The surface covered on this target, an ApeI dehydratase-like domain-containing protein from Alteromonadales, consisted mainly of an exposed stretch of strand from Leu66 to Phe75 and the helix beside it, which carries Gly46, Val47, Val48, Leu50, Asp51 and Val54.

Target sequence: MPSLNNVTPEVAVLSQTETSVSLALTIAADLDYFRGHFPDAPILAGVVQLDWAVKYAQQYLGFGKLVQDLEVLKFQVVTTPDMTVNLTLERNAKGKCLFSYQSEKGQHASGRIVFCD

The starting design was a 79-residue minibinder: QTYRITFENVKSPRENYGLIFAFVYLVEKGLDSDSARATAIEEGDDYVIAYVYYKENGKEIRQKVRADLKTFRSRELPN

The binder's first strand paired with the target's strand edge through backbone hydrogen bonds, while its first helix lay across the neighboring hydrophobic side chains. Each round applied one or more mutations to the best design so far, called the template. All structures and outcomes here came from computational models of the complex, and none was measured.

Round 1 combined Y17R/R73E. Tyr17, on the binder's helix, had packed against target Val54, and Arg73, on its last strand, had touched target Met1. Predicted affinity rose, and this design became the template. Arg17 formed a salt bridge with target Asp51, binder Phe21 gained contact with the same aspartate, and Glu73 only grazed target His37. Pairing opposite charges was a plausible benefit, but the gain could not be assigned to either mutation alone.

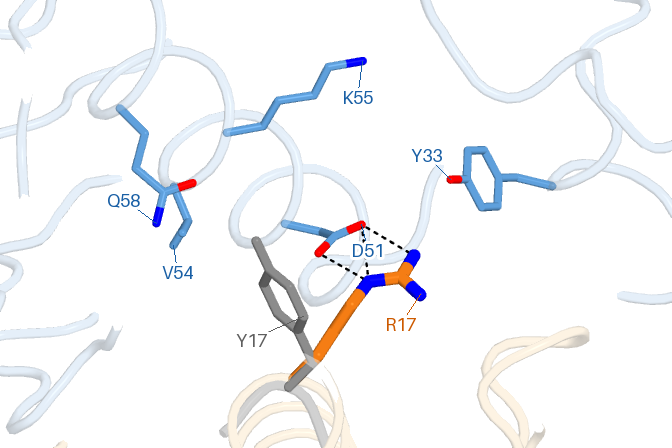
Y17R near target Tyr33, Asp51 and Val54, with the old side chain in gray, the new one in orange and target residues in blue. Dashes in these pictures mark polar contacts in a single prediction; the discussion ignores those that don't recur across predictions.

Round 2 tried F21Y on the binder's helix, where Phe21 rested against target Val47 and Asp51. Computed binding stayed about the same, so the template was kept. Tyr21 preserved both contacts and added a hydrogen bond to Asp51. A hydroxyl and a carboxylate both give up bonds to water when they pair, which may have left little net gain.

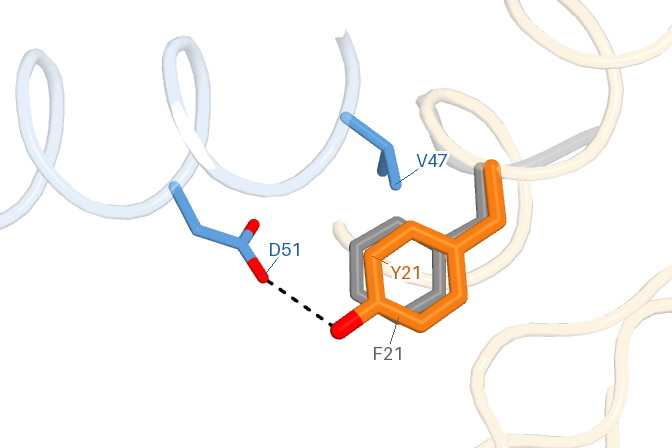
F21Y beside target Val47 and Asp51.

Round 3 made N16L. The binder's helical Asn16 had lain against target Leu66 and Val67 and hydrogen-bonded to the Val67 backbone. The mutation was computed to be strongly unfavorable and was dropped. Leu16 still touched both residues, but its side chain could not make the hydrogen bond. Binder Ile20 also lost target Val67, and binder Phe72 lost target Asp51, although a salt bridge appeared between binder Arg4 and target Glu71. Leaving a backbone polar group without its partner was the likely cost.

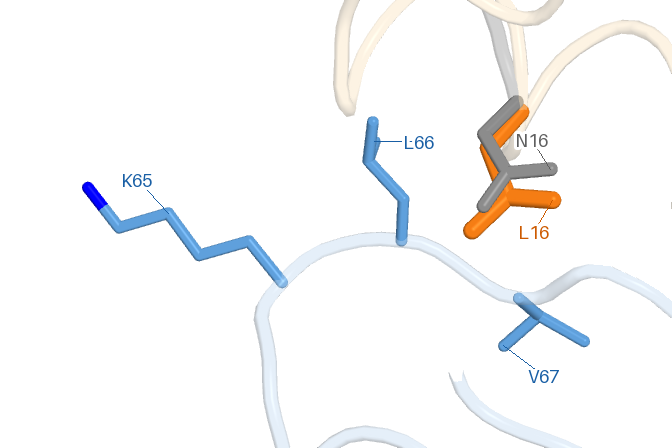
N16L beside target Lys65, Leu66 and Val67.

Round 4 introduced P13Y at the start of the binder's helix, where proline had leaned on target Leu66. Predicted affinity fell sharply, and Pro13 stayed. Tyr13 reached target Leu50, Asp51, Val54 and Val67, with a hydrogen bond to Asp51 and a backbone bond to target Lys65, and the preceding binder loop gained contacts too. However, the hydrogen bonds from binder Asn16 to target Val67 and from binder Tyr3 to target Leu73 disappeared. Accommodating the ring apparently shifted the binder, trading established interactions for less useful ones.

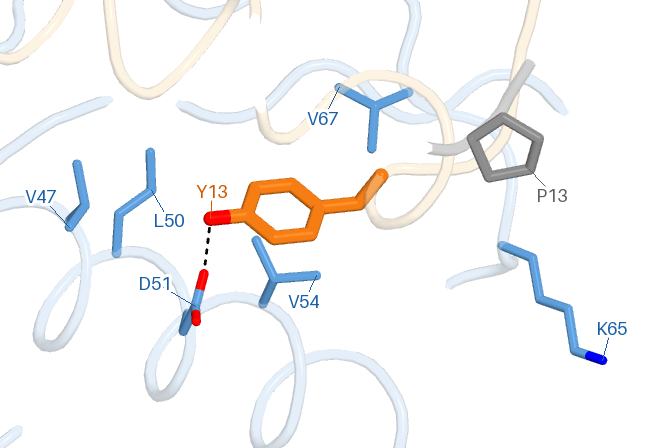
P13Y, with the old binder laid onto the new pose, near target Leu50, Asp51, Val54, Lys65 and Val67.

Round 5 tested R17N, replacing the binder arginine that paired with target Asp51. Predicted affinity was essentially unchanged, and the template retained Arg17. Asn17 had no consistent target contact, and binder Phe21 lost its contact with Asp51. The salt bridge therefore looked dispensable, and the first round's gain may have come instead from removing Tyr17 or from R73E.

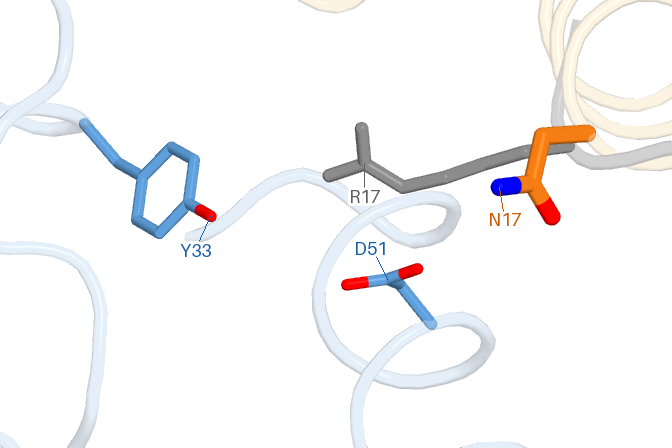
R17N near target Tyr33 and Asp51.

Round 6 paired I5V/T39I. Ile5, in the binder's first strand, had both packed against target Leu70 and shared a backbone hydrogen bond with it, while Thr39, in the second strand, had no lasting contact with the target. Computed binding went up, and both mutations entered the template. Val5 kept the same interactions and Ile39 remained off the interface, so the contacts did not explain the gain. A better fit of the smaller valine or a change within the binder's own sheet were both possible.

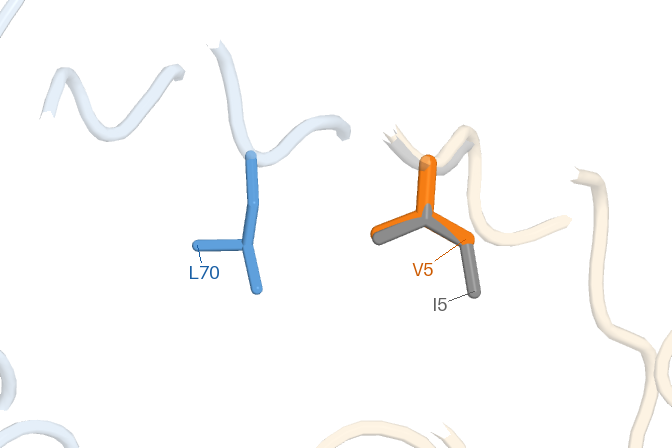
I5V beside target Leu70.

Round 7 changed the binder's first strand with V5L/F7Y. Val5 had sat against target Leu70, and Phe7 against target Val67 and Leu70, with a backbone bond to Gln68. The pair was expected to reduce affinity greatly and was discarded. All those interactions persisted, and Tyr7 added packing against Gln68, leaving no obvious cause. Leucine favors strands less than valine does, and the tyrosine hydroxyl may have been awkward among hydrophobic neighbors, but neither effect was isolated.

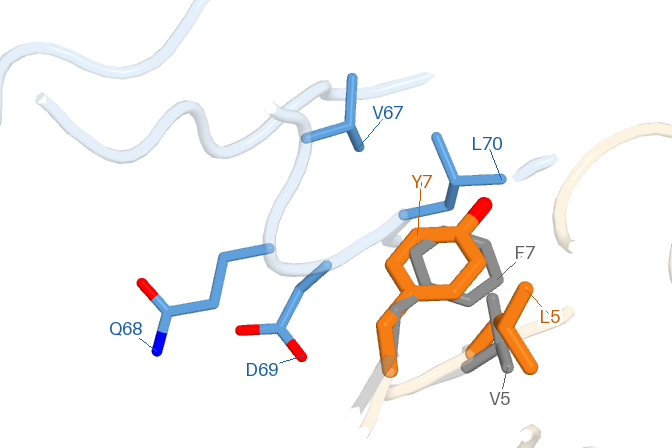
V5L/F7Y along target Val67, Gln68, Asp69 and Leu70.

Round 8 brought R4K/F23H. On the binder's first strand, Arg4 had been close to the similarly charged target Arg112, and on its helix Phe23 had lightly brushed target Leu70 and Leu73. Computed binding dropped steeply, so neither mutation was kept. Lys4 made only marginal contact with Leu70, His23 had no stable target partner, and binder Thr2 lost target Lys74. Phe23 may have supported the packing between helix and sheet better than a polar histidine could, though R4K could also have been responsible.

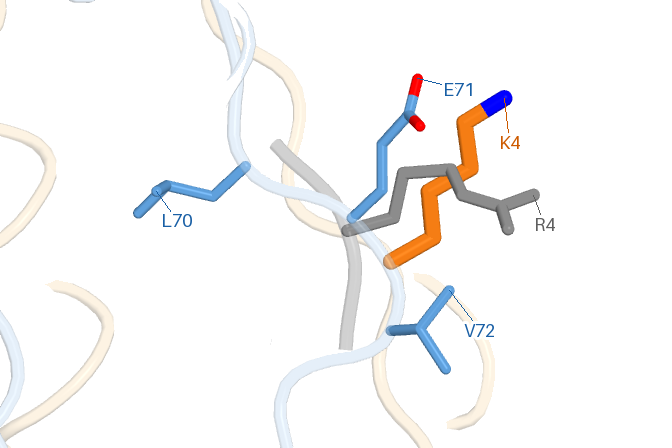
R4K near target Leu70, Glu71 and Val72.

Round 9 made K70R in a binder loop, where the lysine had touched target Ser3. The change was computed to be about neutral and was not adopted. Arg70 skimmed target Pro2, Ser3 and Leu4. Keeping a long, positive side chain beside the target's N-terminal tail probably altered little.

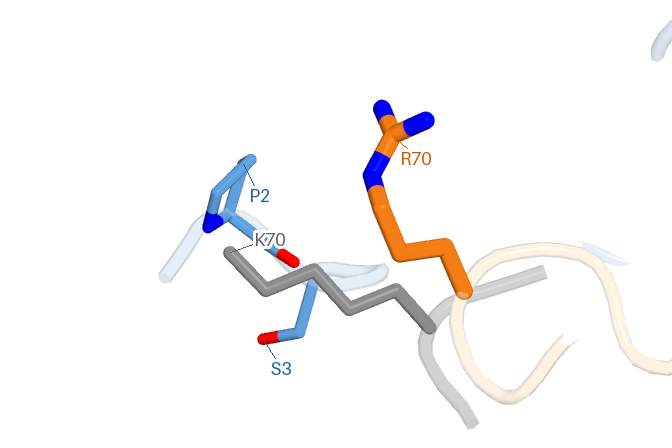
K70R near target Pro2 and Ser3.

Round 10 tried V5I/S12Y. Binder Val5 had packed against target Leu70, and Ser12, in the loop before the binder's helix, had just reached target Leu66. Predicted affinity fell by a wide margin, leaving the template as it was. Ile5 kept the backbone bond to Leu70 but lost the packing, and Tyr12 only grazed target Lys65 and Leu66. Binder Tyr3 and Phe21 lost packing against target Leu73 and Asp51, respectively, while binder Phe72 gained target Leu4. This fitted a preference for valine at position 5, although S12Y prevented a clean comparison.

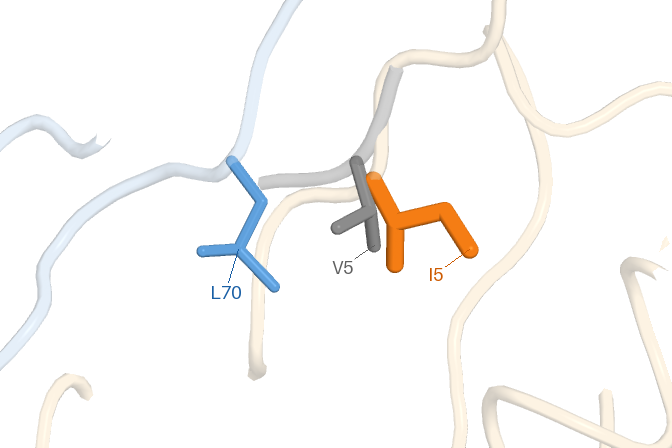
V5I beside target Leu70.

Round 11 tested V5W alone, again replacing the binder valine that lay against target Leu70. This was computed to be highly unfavorable and was set aside. Trp5 kept its interactions with Leu70 and reached target Leu73, and binder Ile20 gained Leu70. Further along the strand, however, binder Tyr3 lost its backbone bond and packing with Leu73, and Thr2 lost target Lys74. The bulky indole seemed to pry apart the end of the strand pairing.

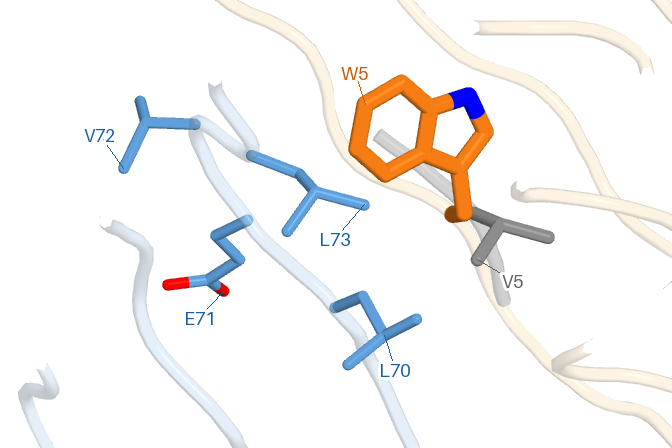
V5W near target Leu70, Glu71, Val72 and Leu73.

Round 12 made N16S, at the binder asparagine that touched target Leu66 and Val67 and bonded to the Val67 backbone. The mutation was expected to enhance affinity and joined the template. Ser16 retained the hydrogen bond and the Leu66 contact. Binder Ile20 now reached target Leu70 and binder Glu28 packed against target Gly46, though binder Tyr3 lost packing with target Leu73. Making the same bond with a shorter side chain probably let the helix settle closer.

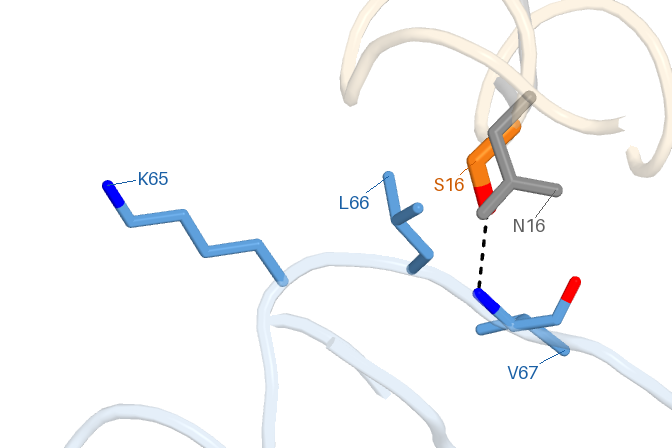
N16S beside target Lys65, Leu66 and Val67.

Round 13 combined R4Y/K70F. Binder Arg4 had remained near target Arg112, and binder Lys70 had been in faint contact with target Leu4. Computed binding hardly moved, and the template stood. Tyr4 lay against target Glu71 and Val72, while Phe70 packed against target Ser3 and Leu4 and bonded through its backbone to Asn5. These added contacts were perhaps too exposed, or the target's tail too mobile, to contribute much.

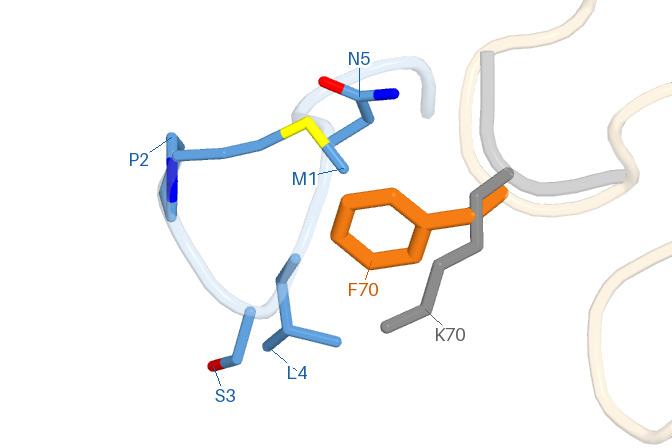
K70F beside the target's N-terminal residues, Met1 through Asn5.

Round 14 introduced P13G/F72G. Binder Pro13 had rested on target Leu66, and Phe72, in the binder's last strand, on target Val7, Val48 and Asp51. Predicted affinity held roughly level, and the glycines were not carried forward. Gly13 barely reached target Lys65 and Leu66, and Gly72 only brushed target Leu4. Binder Ser16 shifted its packing from target Leu66 to Val67, and binder Ile20 lost target Leu70. Neither original side chain appeared essential, although opposing effects could have canceled.

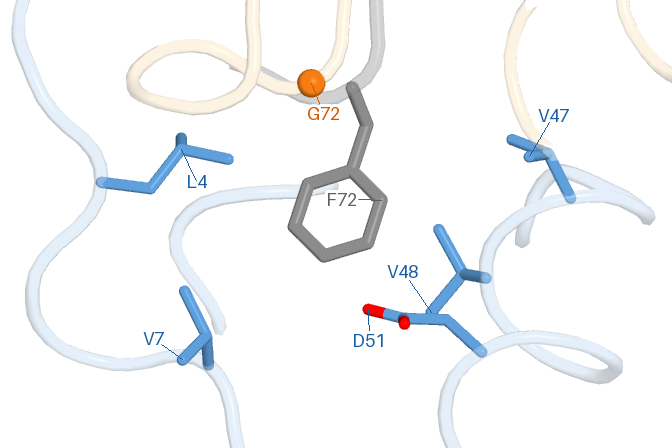
F72G near target Leu4, Val7, Val47, Val48 and Asp51.

Round 15 tested S16F/E73I. Binder Ser16 had touched target Leu66 and bonded to the Val67 backbone, whereas binder Glu73 had no regular target contact. The combination was expected to reduce affinity severely and was rejected. Phe16 packed against target Val54, Leu66 and Val67 without the hydrogen bond, and Ile73 touched target Met1. Binder Ile20 lost target Val67 and Leu70, and binder Glu28 lost its packing on target Gly46. The resemblance to N16L made S16F the likelier cause, though E73I was not tested separately.

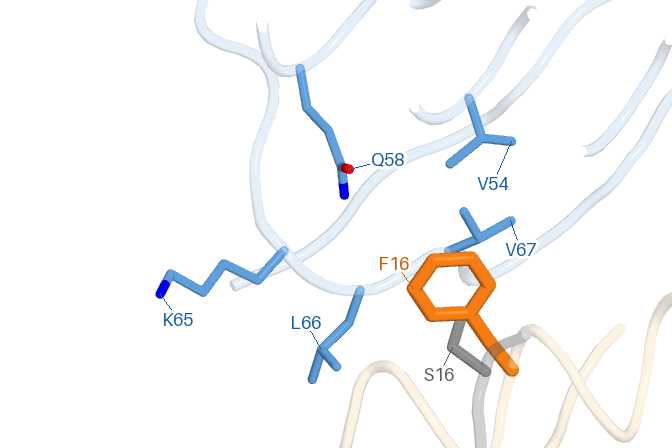
S16F near target Val54, Lys65, Leu66 and Val67.

Round 16 made V5M, at the binder strand position that packed against target Leu70. Computed binding went down, so valine stayed. Met5 preserved the backbone bond but lost the packing. Binder Ser16, Ile20 and Glu28 also lost packing with target Leu66, Leu70 and Gly46, respectively, while binder Phe23 gained target Leu73. The longer side chain may have nudged the helix out of place.

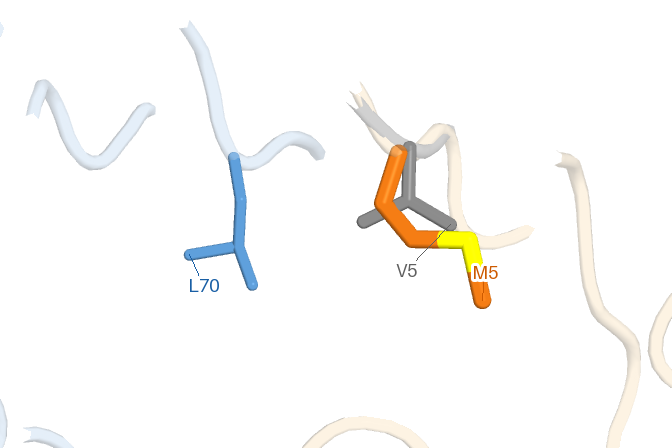
V5M beside target Leu70.

Round 17 paired V10S/F23Y. In the binder, loop residue Val10 had packed against target Leu66, and helical Phe23 had grazed target Leu70 and Leu73. There was no clear change in predicted affinity, and the template was retained. Ser10 and Tyr23 made only light contact with Leu66 and Leu73, respectively. Binder Glu28 gained a hydrogen bond to the backbone of target Val47, while binder Ile20 lost Leu70. Small gains and losses may have balanced, with tyrosine preserving most of phenylalanine's shape.

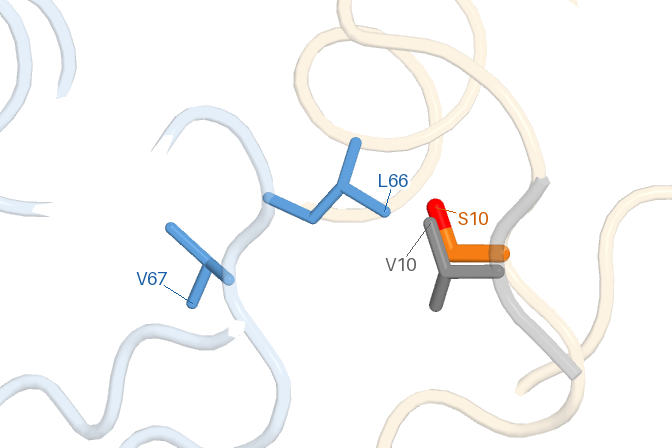
V10S near target Leu66 and Val67.

The best design overall was the template from round 12, carrying I5V/N16S/Y17R/T39I/R73E, and its predicted affinity was far above that of the starting design. Its interface was modeled with confidence.

Final sequence: QTYRVTFENVKSPRESRGLIFAFVYLVEKGLDSDSARAIAIEEGDDYVIAYVYYKENGKEIRQKVRADLKTFESRELPN

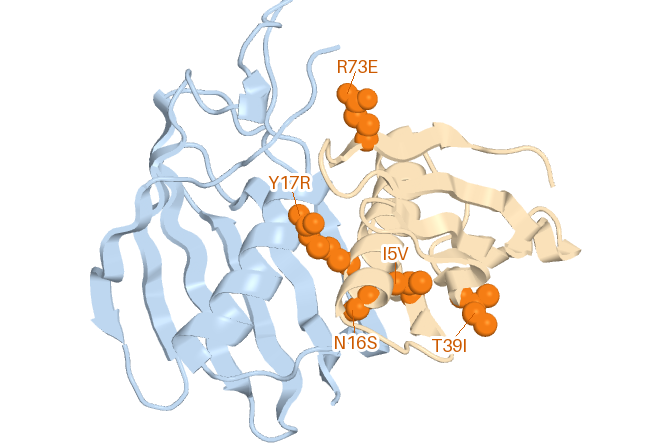
The whole final complex, with the target in pale blue, the binder in pale orange and the side chains that differ from the start as orange spheres.

For this target, the predictions favored a binder whose residues 3 to 7 paired backbone to backbone with target Gln68 through Leu73, with Phe7 covering target Val67 and Leu70. Alongside them, binder Ile20, Phe21, Val24 and Val27 provided a hydrophobic helix face over target Val47, Leu50, Val67, Leu70 and Phe75, and binder Glu28 bonded to the backbone of target Gly46, although of these helix positions only 21 was varied. The clearest preferences were for a compact valine at binder position 5 and a small polar side chain at 16, best of all serine, that could bond to the backbone of target Val67.

The models were more tolerant at binder positions 17, 70 and 72, and an extra hydrogen bond to target Asp51 brought no evident benefit. They disfavored larger side chains at binder position 5, hydrophobic ones at 16 and tyrosine at 13. Added contacts did not raise predicted affinity when they came at the expense of the strand pairing or the hydrogen bond to target Val67.